The target is a cupin type-2 domain-containing protein from the Terrabacteria group, and the binder is a nanobody; each chain is numbered sequentially from its first residue.

Target: MADPRRYQTLDGSTINELLHPKHDRVRGMSIAEATVAAGARTHPHRHRAGEEVYYTLSGEGVLQLGGRQERMQPGSIHLIEPGVDHSVTALADAPLRFLCVTAPPYSHEDTELTSPVEA

Starting binder: QVQLVESGGGLVQAGGSLRLSCAASGSISSVLFMGWYRQAPGKQRELVAVIILGRAGAYADSVEGRSTISSDNAKNTVYLQLSSLKPEDTAVYYCNAIFGVGAESFDFDKYWGQGTQVTVSS

Every structure and every binding effect described here was computed; none was measured.

## Variant 1: A56V, F108I

Two swaps were made in the binder. Ala56, in CDR2, had only grazed the target's Leu18 and Ile31. Phe108, in CDR3, had packed against the target's Val53, Ile77 and Leu79. If both swaps were introduced into the binder, binding to the target was predicted to improve, so this variant became the running best. Val56 now packed against Leu18 and Leu19, while Ile108 kept only a light touch on Gly75. The larger hydrophobic side chain at 56 probably suited the two leucines, though the swaps were not separated.

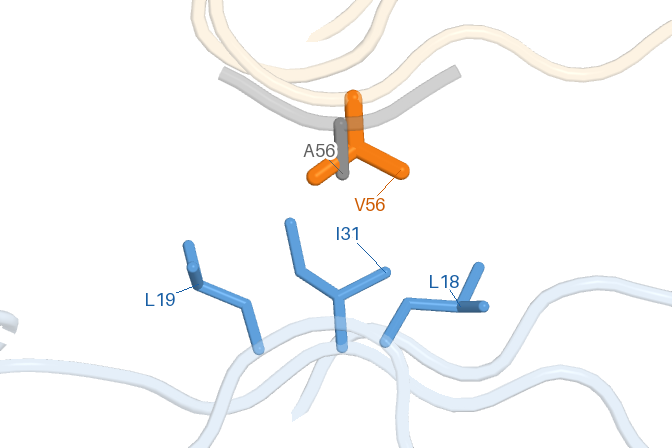
Close-up of A56V with the target's Leu18, Leu19 and Ile31; the old side chain is gray, the new one orange and the target's residues blue. Each close-up shows one of several predicted models, with close polar atoms joined by dashes; some don't hold up in repeat predictions, and the text doesn't count them.

## Variant 2: V50A, G102I

Val50, in CDR2, had packed on the target's Tyr55. Gly102, in CDR3, had lightly touched Glu51. With V50A and G102I in place, predicted binding to the target was far weaker than for the running best, which stayed unchanged. The model could not place this variant reliably, so no new contacts can be read. Alanine's smaller side chain may have left too little hydrophobic surface at 50, but the blame cannot be divided.

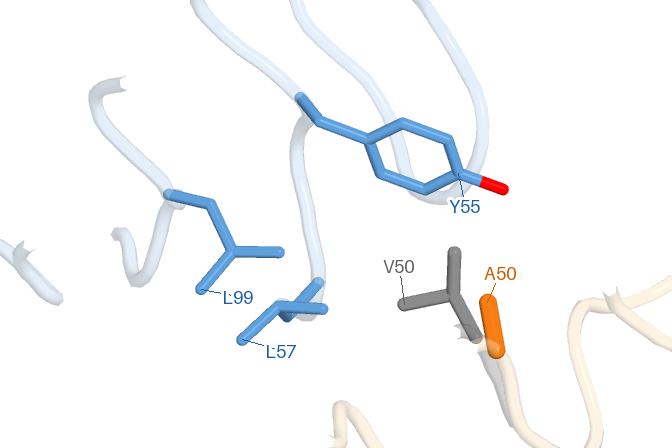
Close-up of V50A, laid onto the earlier design's pose, with the target's Tyr55, Leu57 and Leu99.

## Variant 3: L32F, I52R, A58F

Leu32, in CDR1, had lightly touched the target's Val53 and Val101. In CDR2, Ile52 had packed on Ile31 and Leu99, and Ala58 on Leu57 and Leu99. The variant combining L32F, I52R and A58F was predicted to hurt binding to the target severely, and it was dropped. Again no trustworthy placement emerged. A likely contributor was the positive charge of Arg52, brought to a spot where isoleucine had met only hydrophobic residues.

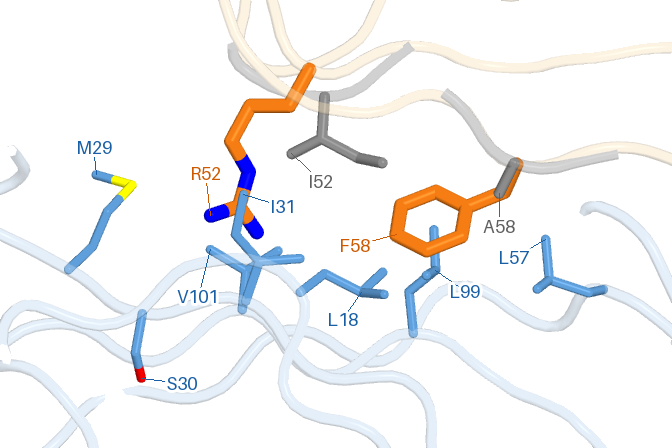
Close-up of I52R and A58F, laid onto the earlier design's pose, with target residues including Ile31, Leu57 and Leu99.

## Variant 4: G100L, S105G, K110Q

All three swaps lay in CDR3, and none of the old residues, Gly100, Ser105 or Lys110, had held a steady contact with the target. Swapped into the running best, the G100L, S105G and K110Q changes together boosted predicted binding to the target, and they were carried forward. The binder settled in a shifted pose. Leu100 brushed Met29, Gly105 brushed Glu51, and Gln110 touched Tyr55, Gly75 and Ile77. The new contacts were light, so the gain may owe more to the shift than to any one side chain.

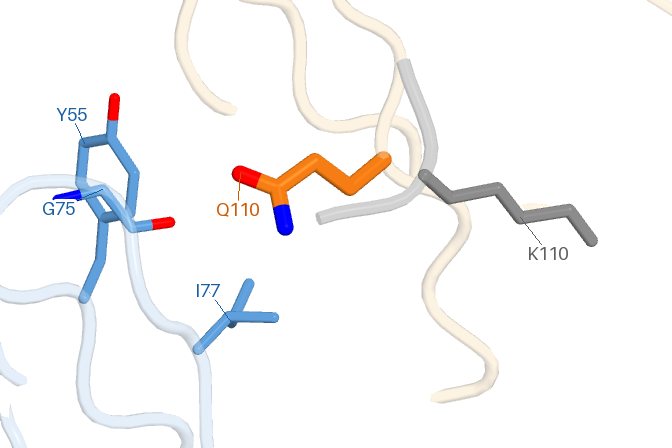
Close-up of K110Q, with the old binder laid onto the new pose, and the target's Tyr55, Gly75 and Ile77.

## Variant 5: V50Q, I98T, F106Q

Val50 had lightly touched the target's Tyr55, Leu57 and Leu99. In CDR3, Ile98 had packed on Tyr55 and Ile77. Phe106 had packed broadly, from Glu51 to Val53 and onto Leu79 and Val101 to Ala103, with its backbone hydrogen-bonded to Glu51. It was V50Q, I98T and F106Q whose combined consequences were computed here: predicted binding worsened greatly, and the running best stood. The model gave no dependable placement. Three hydrophobic side chains had become polar at a largely hydrophobic surface, which probably cost contact.

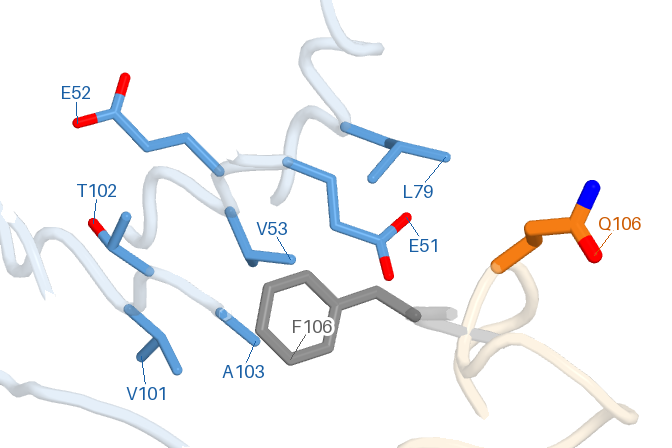
Close-up of F106Q with target residues including Glu51, Val53, Leu79 and Val101.

## Variant 6: F33I, L53M, G102L

Phe33, in CDR1, had packed on the target's Ile31, Tyr55, Leu99 and Val101. Leu53, in CDR2, had packed on Leu19, Met29 and Ile31, while Gly102 had no steady contact. If F33I, L53M and G102L were introduced together, binding to the target was predicted to improve, and the variant became the running best. Ile33 kept Tyr55 and Leu99, Met53 exchanged Met29 for Val26, and Leu102 now packed on Ala103. The hydrophobic side chain added at 102 may have helped, although the three swaps were not tested apart.

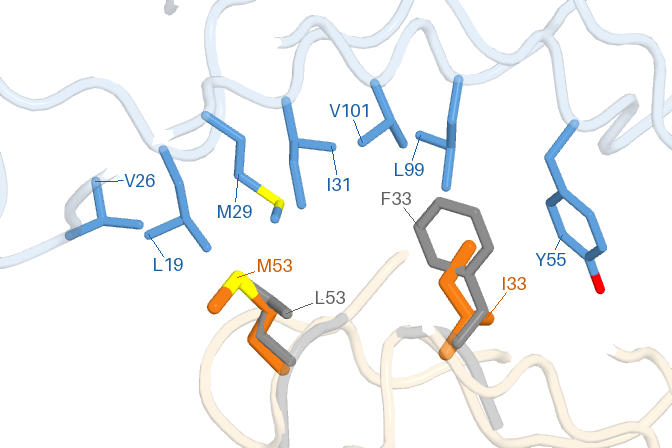
Close-up of F33I and L53M with target residues including Leu19, Val26, Ile31, Tyr55 and Leu99.

## Variant 7: L32A, V56D, G105S

Leu32 had packed on the target's Val101, Val56 on Leu18 and Leu19, and Gly105 had lightly touched Glu51. With L32A, V56D and G105S in place, predicted binding to the target was far weaker than for the running best, which was kept. Ala32 lost its steady contact, Asp56 moved to Arg25 and Val26, and Ser105 still only brushed Glu51. Placing a negative charge near Arg25 evidently did not make up, in the model, for the hydrophobic contacts lost.

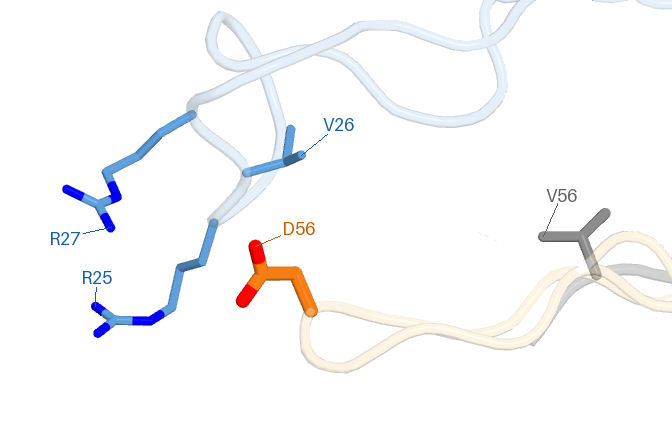
Close-up of V56D, with the old binder laid onto the new pose, and the target's Arg25, Val26 and Arg27.

## Variant 8: E104G, F106I, I108V

Glu104, in CDR3, had no steady contact. Phe106 had the broad contacts described earlier, and Ile108 packed on the target's Val53 and Ile77. The combination of E104G, F106I and I108V was predicted not to change binding to the target appreciably, and it was not carried forward. Ile106 kept the backbone bond to Glu51 and packed on Glu51, Val53 and Ala103; Val108 only grazed its old partners. The contacts alone do not explain why so much lost packing cost so little.

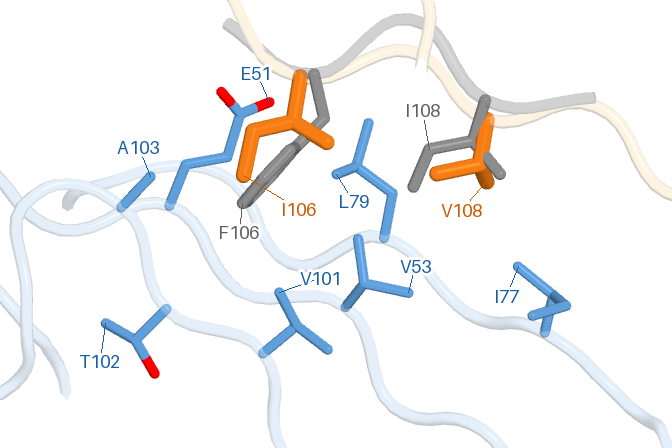
Close-up of F106I and I108V with target residues including Glu51, Val53, Ile77 and Ala103.

## Variant 9: I52V, L102A

Ile52 had packed on the target's Ile31 and Leu99, and Leu102 on Ala103. Swapped into the running best, the I52V and L102A changes severely impaired predicted binding to the target, so they were discarded. Val52 kept Ile31 but not Leu99, and Ala102 had no steady contact. Elsewhere, the binder's Arg45 lost its side-chain hydrogen bond to the backbone of Pro74. Both new side chains were smaller, which probably left hydrophobic surface less well covered.

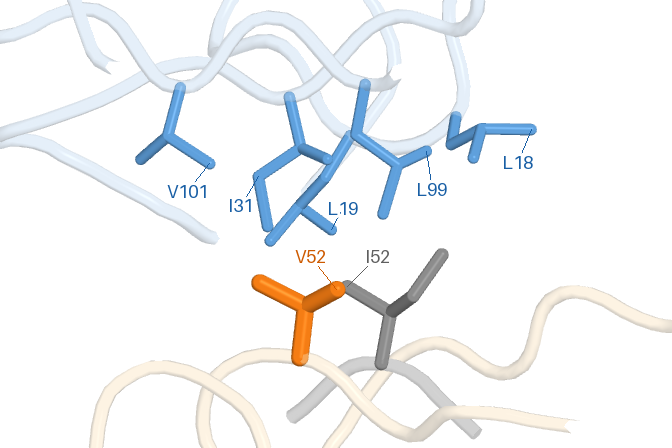
Close-up of I52V with target residues including Leu18, Leu19, Ile31 and Leu99.

## Variant 10: G57R, A58L, E104G

Gly57, in CDR2, and Glu104 had no steady contact with the target, while Ala58 had lightly touched Leu57. It was G57R, A58L and E104G whose joint consequences were computed here: predicted binding improved, and all three swaps entered the running best. Leu58 packed on Leu18, and the binder's Val50 now packed on Leu57. Arg57 and Gly104 still made no steady contact. The larger hydrophobic side chain at 58 is the likeliest contributor, but it was not isolated.

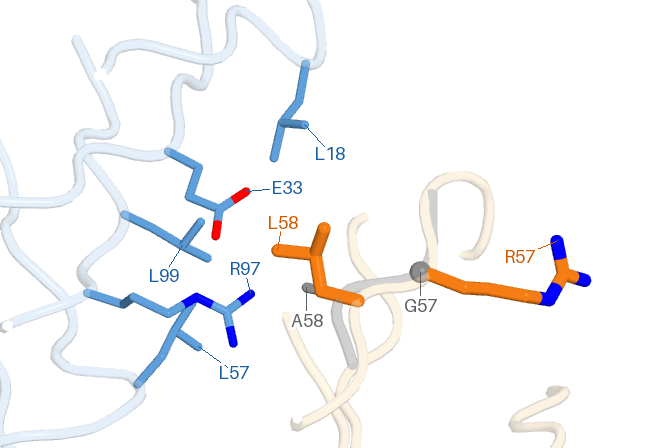
Close-up of G57R and A58L with target residues including Leu18, Glu33 and Leu57.

## Variant 11: V56T, L58W, L100F

Val56 had packed on the target's Leu18 and Leu19, Leu58 on Leu18, and Leu100 had brushed Met29 and Val101. If V56T, L58W and L100F were introduced, binding to the target was predicted to weaken greatly, and the running best stayed. Thr56 kept only Leu18. Trp58 hydrogen-bonded to Glu33 and packed on Leu57 and Arg97, while Phe100 packed on Met29. Polar threonine probably suited the leucines less well than valine, and the new contacts did not compensate.

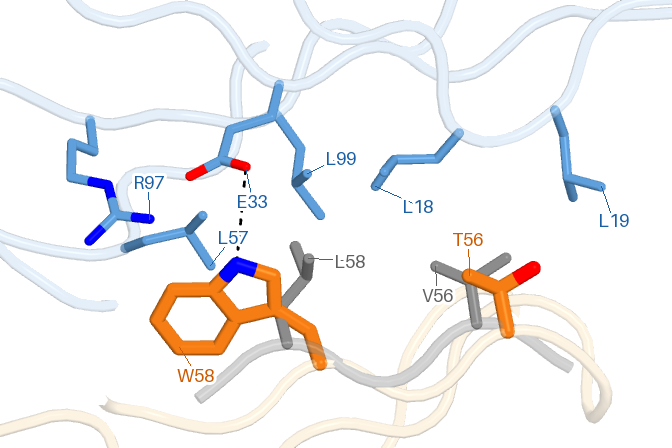
Close-up of V56T and L58W with target residues including Leu18, Leu19, Glu33, Leu57 and Arg97.

## Variant 12: L32I, L58M, I98P

Leu32 had packed on the target's Val101, Leu58 on Leu18, and Ile98 on Tyr55 and Ile77. With L32I, L58M and I98P in place, predicted binding to the target was far weaker than for the running best, which was retained. Ile32 turned to Met29, Met58 to Glu33 and Leu57, and Pro98 kept only Tyr55. The binder's Arg55 also lost its side-chain bond to the backbone of Arg25. Proline's rigidity may have disturbed the CDR3 loop, though this remains untested.

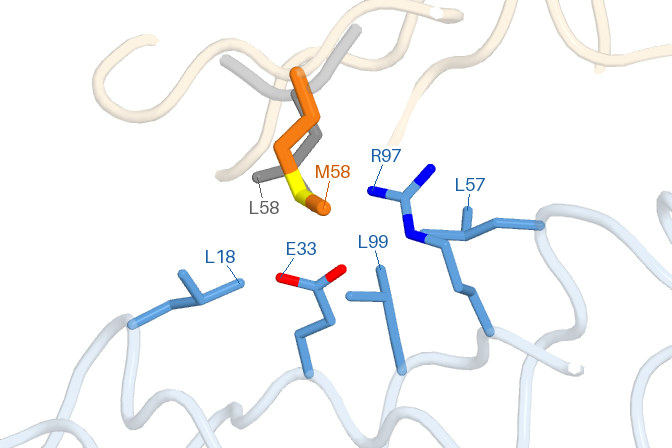
Close-up of L58M with target residues including Leu18, Glu33 and Leu57.

## Variant 13: L32F, I52T, I98T

The old residues had the contacts just described: Leu32 with the target's Val101, and Ile98 with Tyr55 and Ile77. Ile52 had packed on Ile31 and Leu99. The combination of L32F, I52T and I98T was predicted to hurt binding to the target plainly, and it was set aside. Phe32 reached Met29, Ile31 and Val101, but Thr52 and Thr98 only grazed the surface. Two hydrophobic side chains made smaller and more polar probably outweighed the added aromatic contact.

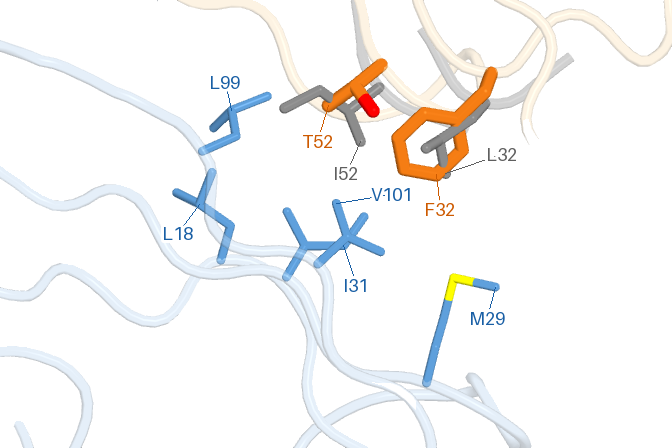
Close-up of L32F and I52T with target residues including Met29, Ile31, Leu99 and Val101.

## Variant 14: L32F, I52Y, F106L

Leu32 had packed on the target's Val101, Ile52 on Ile31 and Leu99, and Phe106 broadly around Glu51, Val53 and Val101. Swapped into the running best, the L32F, I52Y and F106L changes severely impaired predicted binding to the target, and none was kept. Phe32 again gained Met29 and Ile31. Tyr52 packed on Leu19 and Ile31 but lost Leu99, and Leu106 kept the backbone bond to Glu51 with packing only on Glu51 and Val53. The narrower reach of Leu106 may have contributed.

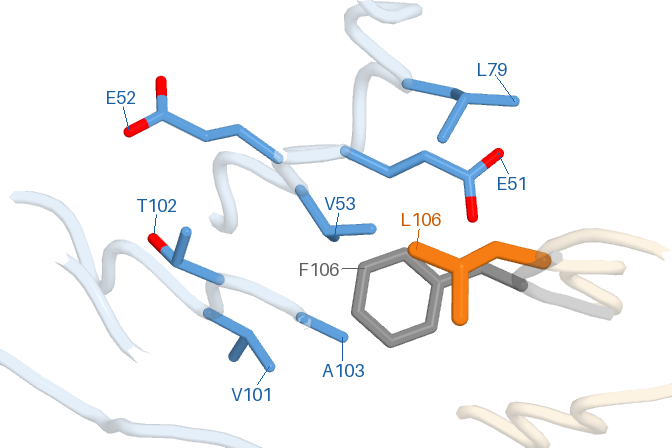
Close-up of F106L with target residues including Glu51, Val53, Leu79 and Val101.

## Variant 15: I52T, R55Y, L100P

Ile52 had packed on the target's Ile31 and Leu99. Arg55, in CDR2, had used its side chain to hydrogen-bond the backbone of Arg25, and Leu100 had brushed Met29 and Val101. It was I52T, R55Y and L100P whose joint consequences were computed here: predicted binding worsened greatly, and the running best stood. Thr52 only grazed its old partners, Tyr55 packed on Leu19 instead of bonding to Arg25, and Pro100 had no steady contact. Weaker hydrophobic cover at 52 is one plausible cause among several.

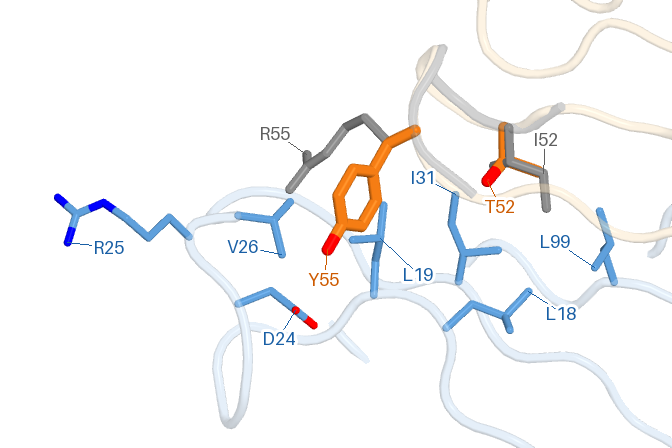
Close-up of I52T and R55Y with target residues including Leu19, Arg25, Ile31 and Leu99.

## Variant 16: R55K, L100M, F106N

Arg55 had bonded to the backbone of the target's Arg25, Leu100 had brushed Met29 and Val101, and Phe106 had its broad packing and backbone bond to Glu51. If R55K, L100M and F106N were introduced, binding to the target was predicted to weaken plainly, and the running best was unchanged. Lys55 only brushed Arg25, Met100 still made light contacts, and Asn106 merely touched Glu51 and Leu79. Replacing a large aromatic side chain with a small polar one probably cost much of the packing.

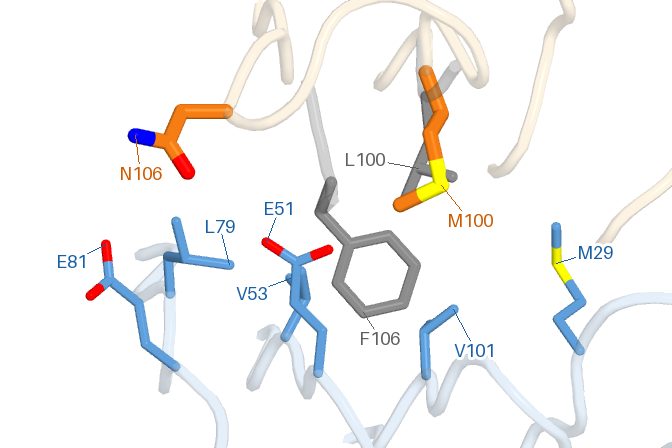
Close-up of L100M and F106N, with the old binder laid onto the new pose, and target residues including Met29, Glu51, Val53 and Leu79.

## The best design and what the target favors

The best design overall was the one reached with G57R, A58L and E104G. Its binding was predicted to be far stronger than that of the starting binder.

Final binder: QVQLVESGGGLVQAGGSLRLSCAASGSISSVLIMGWYRQAPGKQRELVAVIIMGRVRLYADSVEGRSTISSDNAKNTVYLQLSSLKPEDTAVYYCNAIFLVLAGGFDIDQYWGQGTQVTVSS

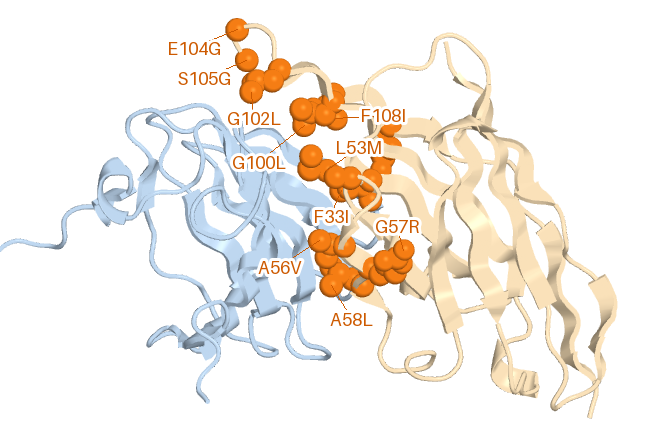
The whole final complex, with the target pale blue, the binder pale orange and the side chains that differ from the start shown as orange spheres.

The predictions favor a binder that covers this target's surface with well-fitted hydrophobic side chains. In CDR2, valine at 56 and leucine at 58 suited the target's Leu18 and its neighbors; aspartate and threonine at 56, and tryptophan and methionine at 58, appeared only in weaker variants. Isoleucine at 52, facing Ile31 and Leu99, is worth keeping: arginine, valine, threonine and tyrosine all came with losses, though always alongside other swaps.

In CDR3, isoleucine at 98 suited Tyr55 and Ile77, while threonine and proline there accompanied losses. Phenylalanine at 106 had the widest contacts. Glutamine, asparagine and leucine accompanied losses, yet isoleucine was tolerated in one combination, so an aromatic ring is favored rather than proven necessary. Leucine at 102 accompanied a gain, and its cutback to alanine a loss.

Polar contacts play a supporting part: arginine at 55, bonding to the backbone of Arg25, was not matched by lysine or tyrosine in the combinations tried. What the predictions advise against is placing charged or small polar side chains against the hydrophobic patches, or trimming the side chains that fill them. Because every variant combined swaps, each of these lessons remains provisional.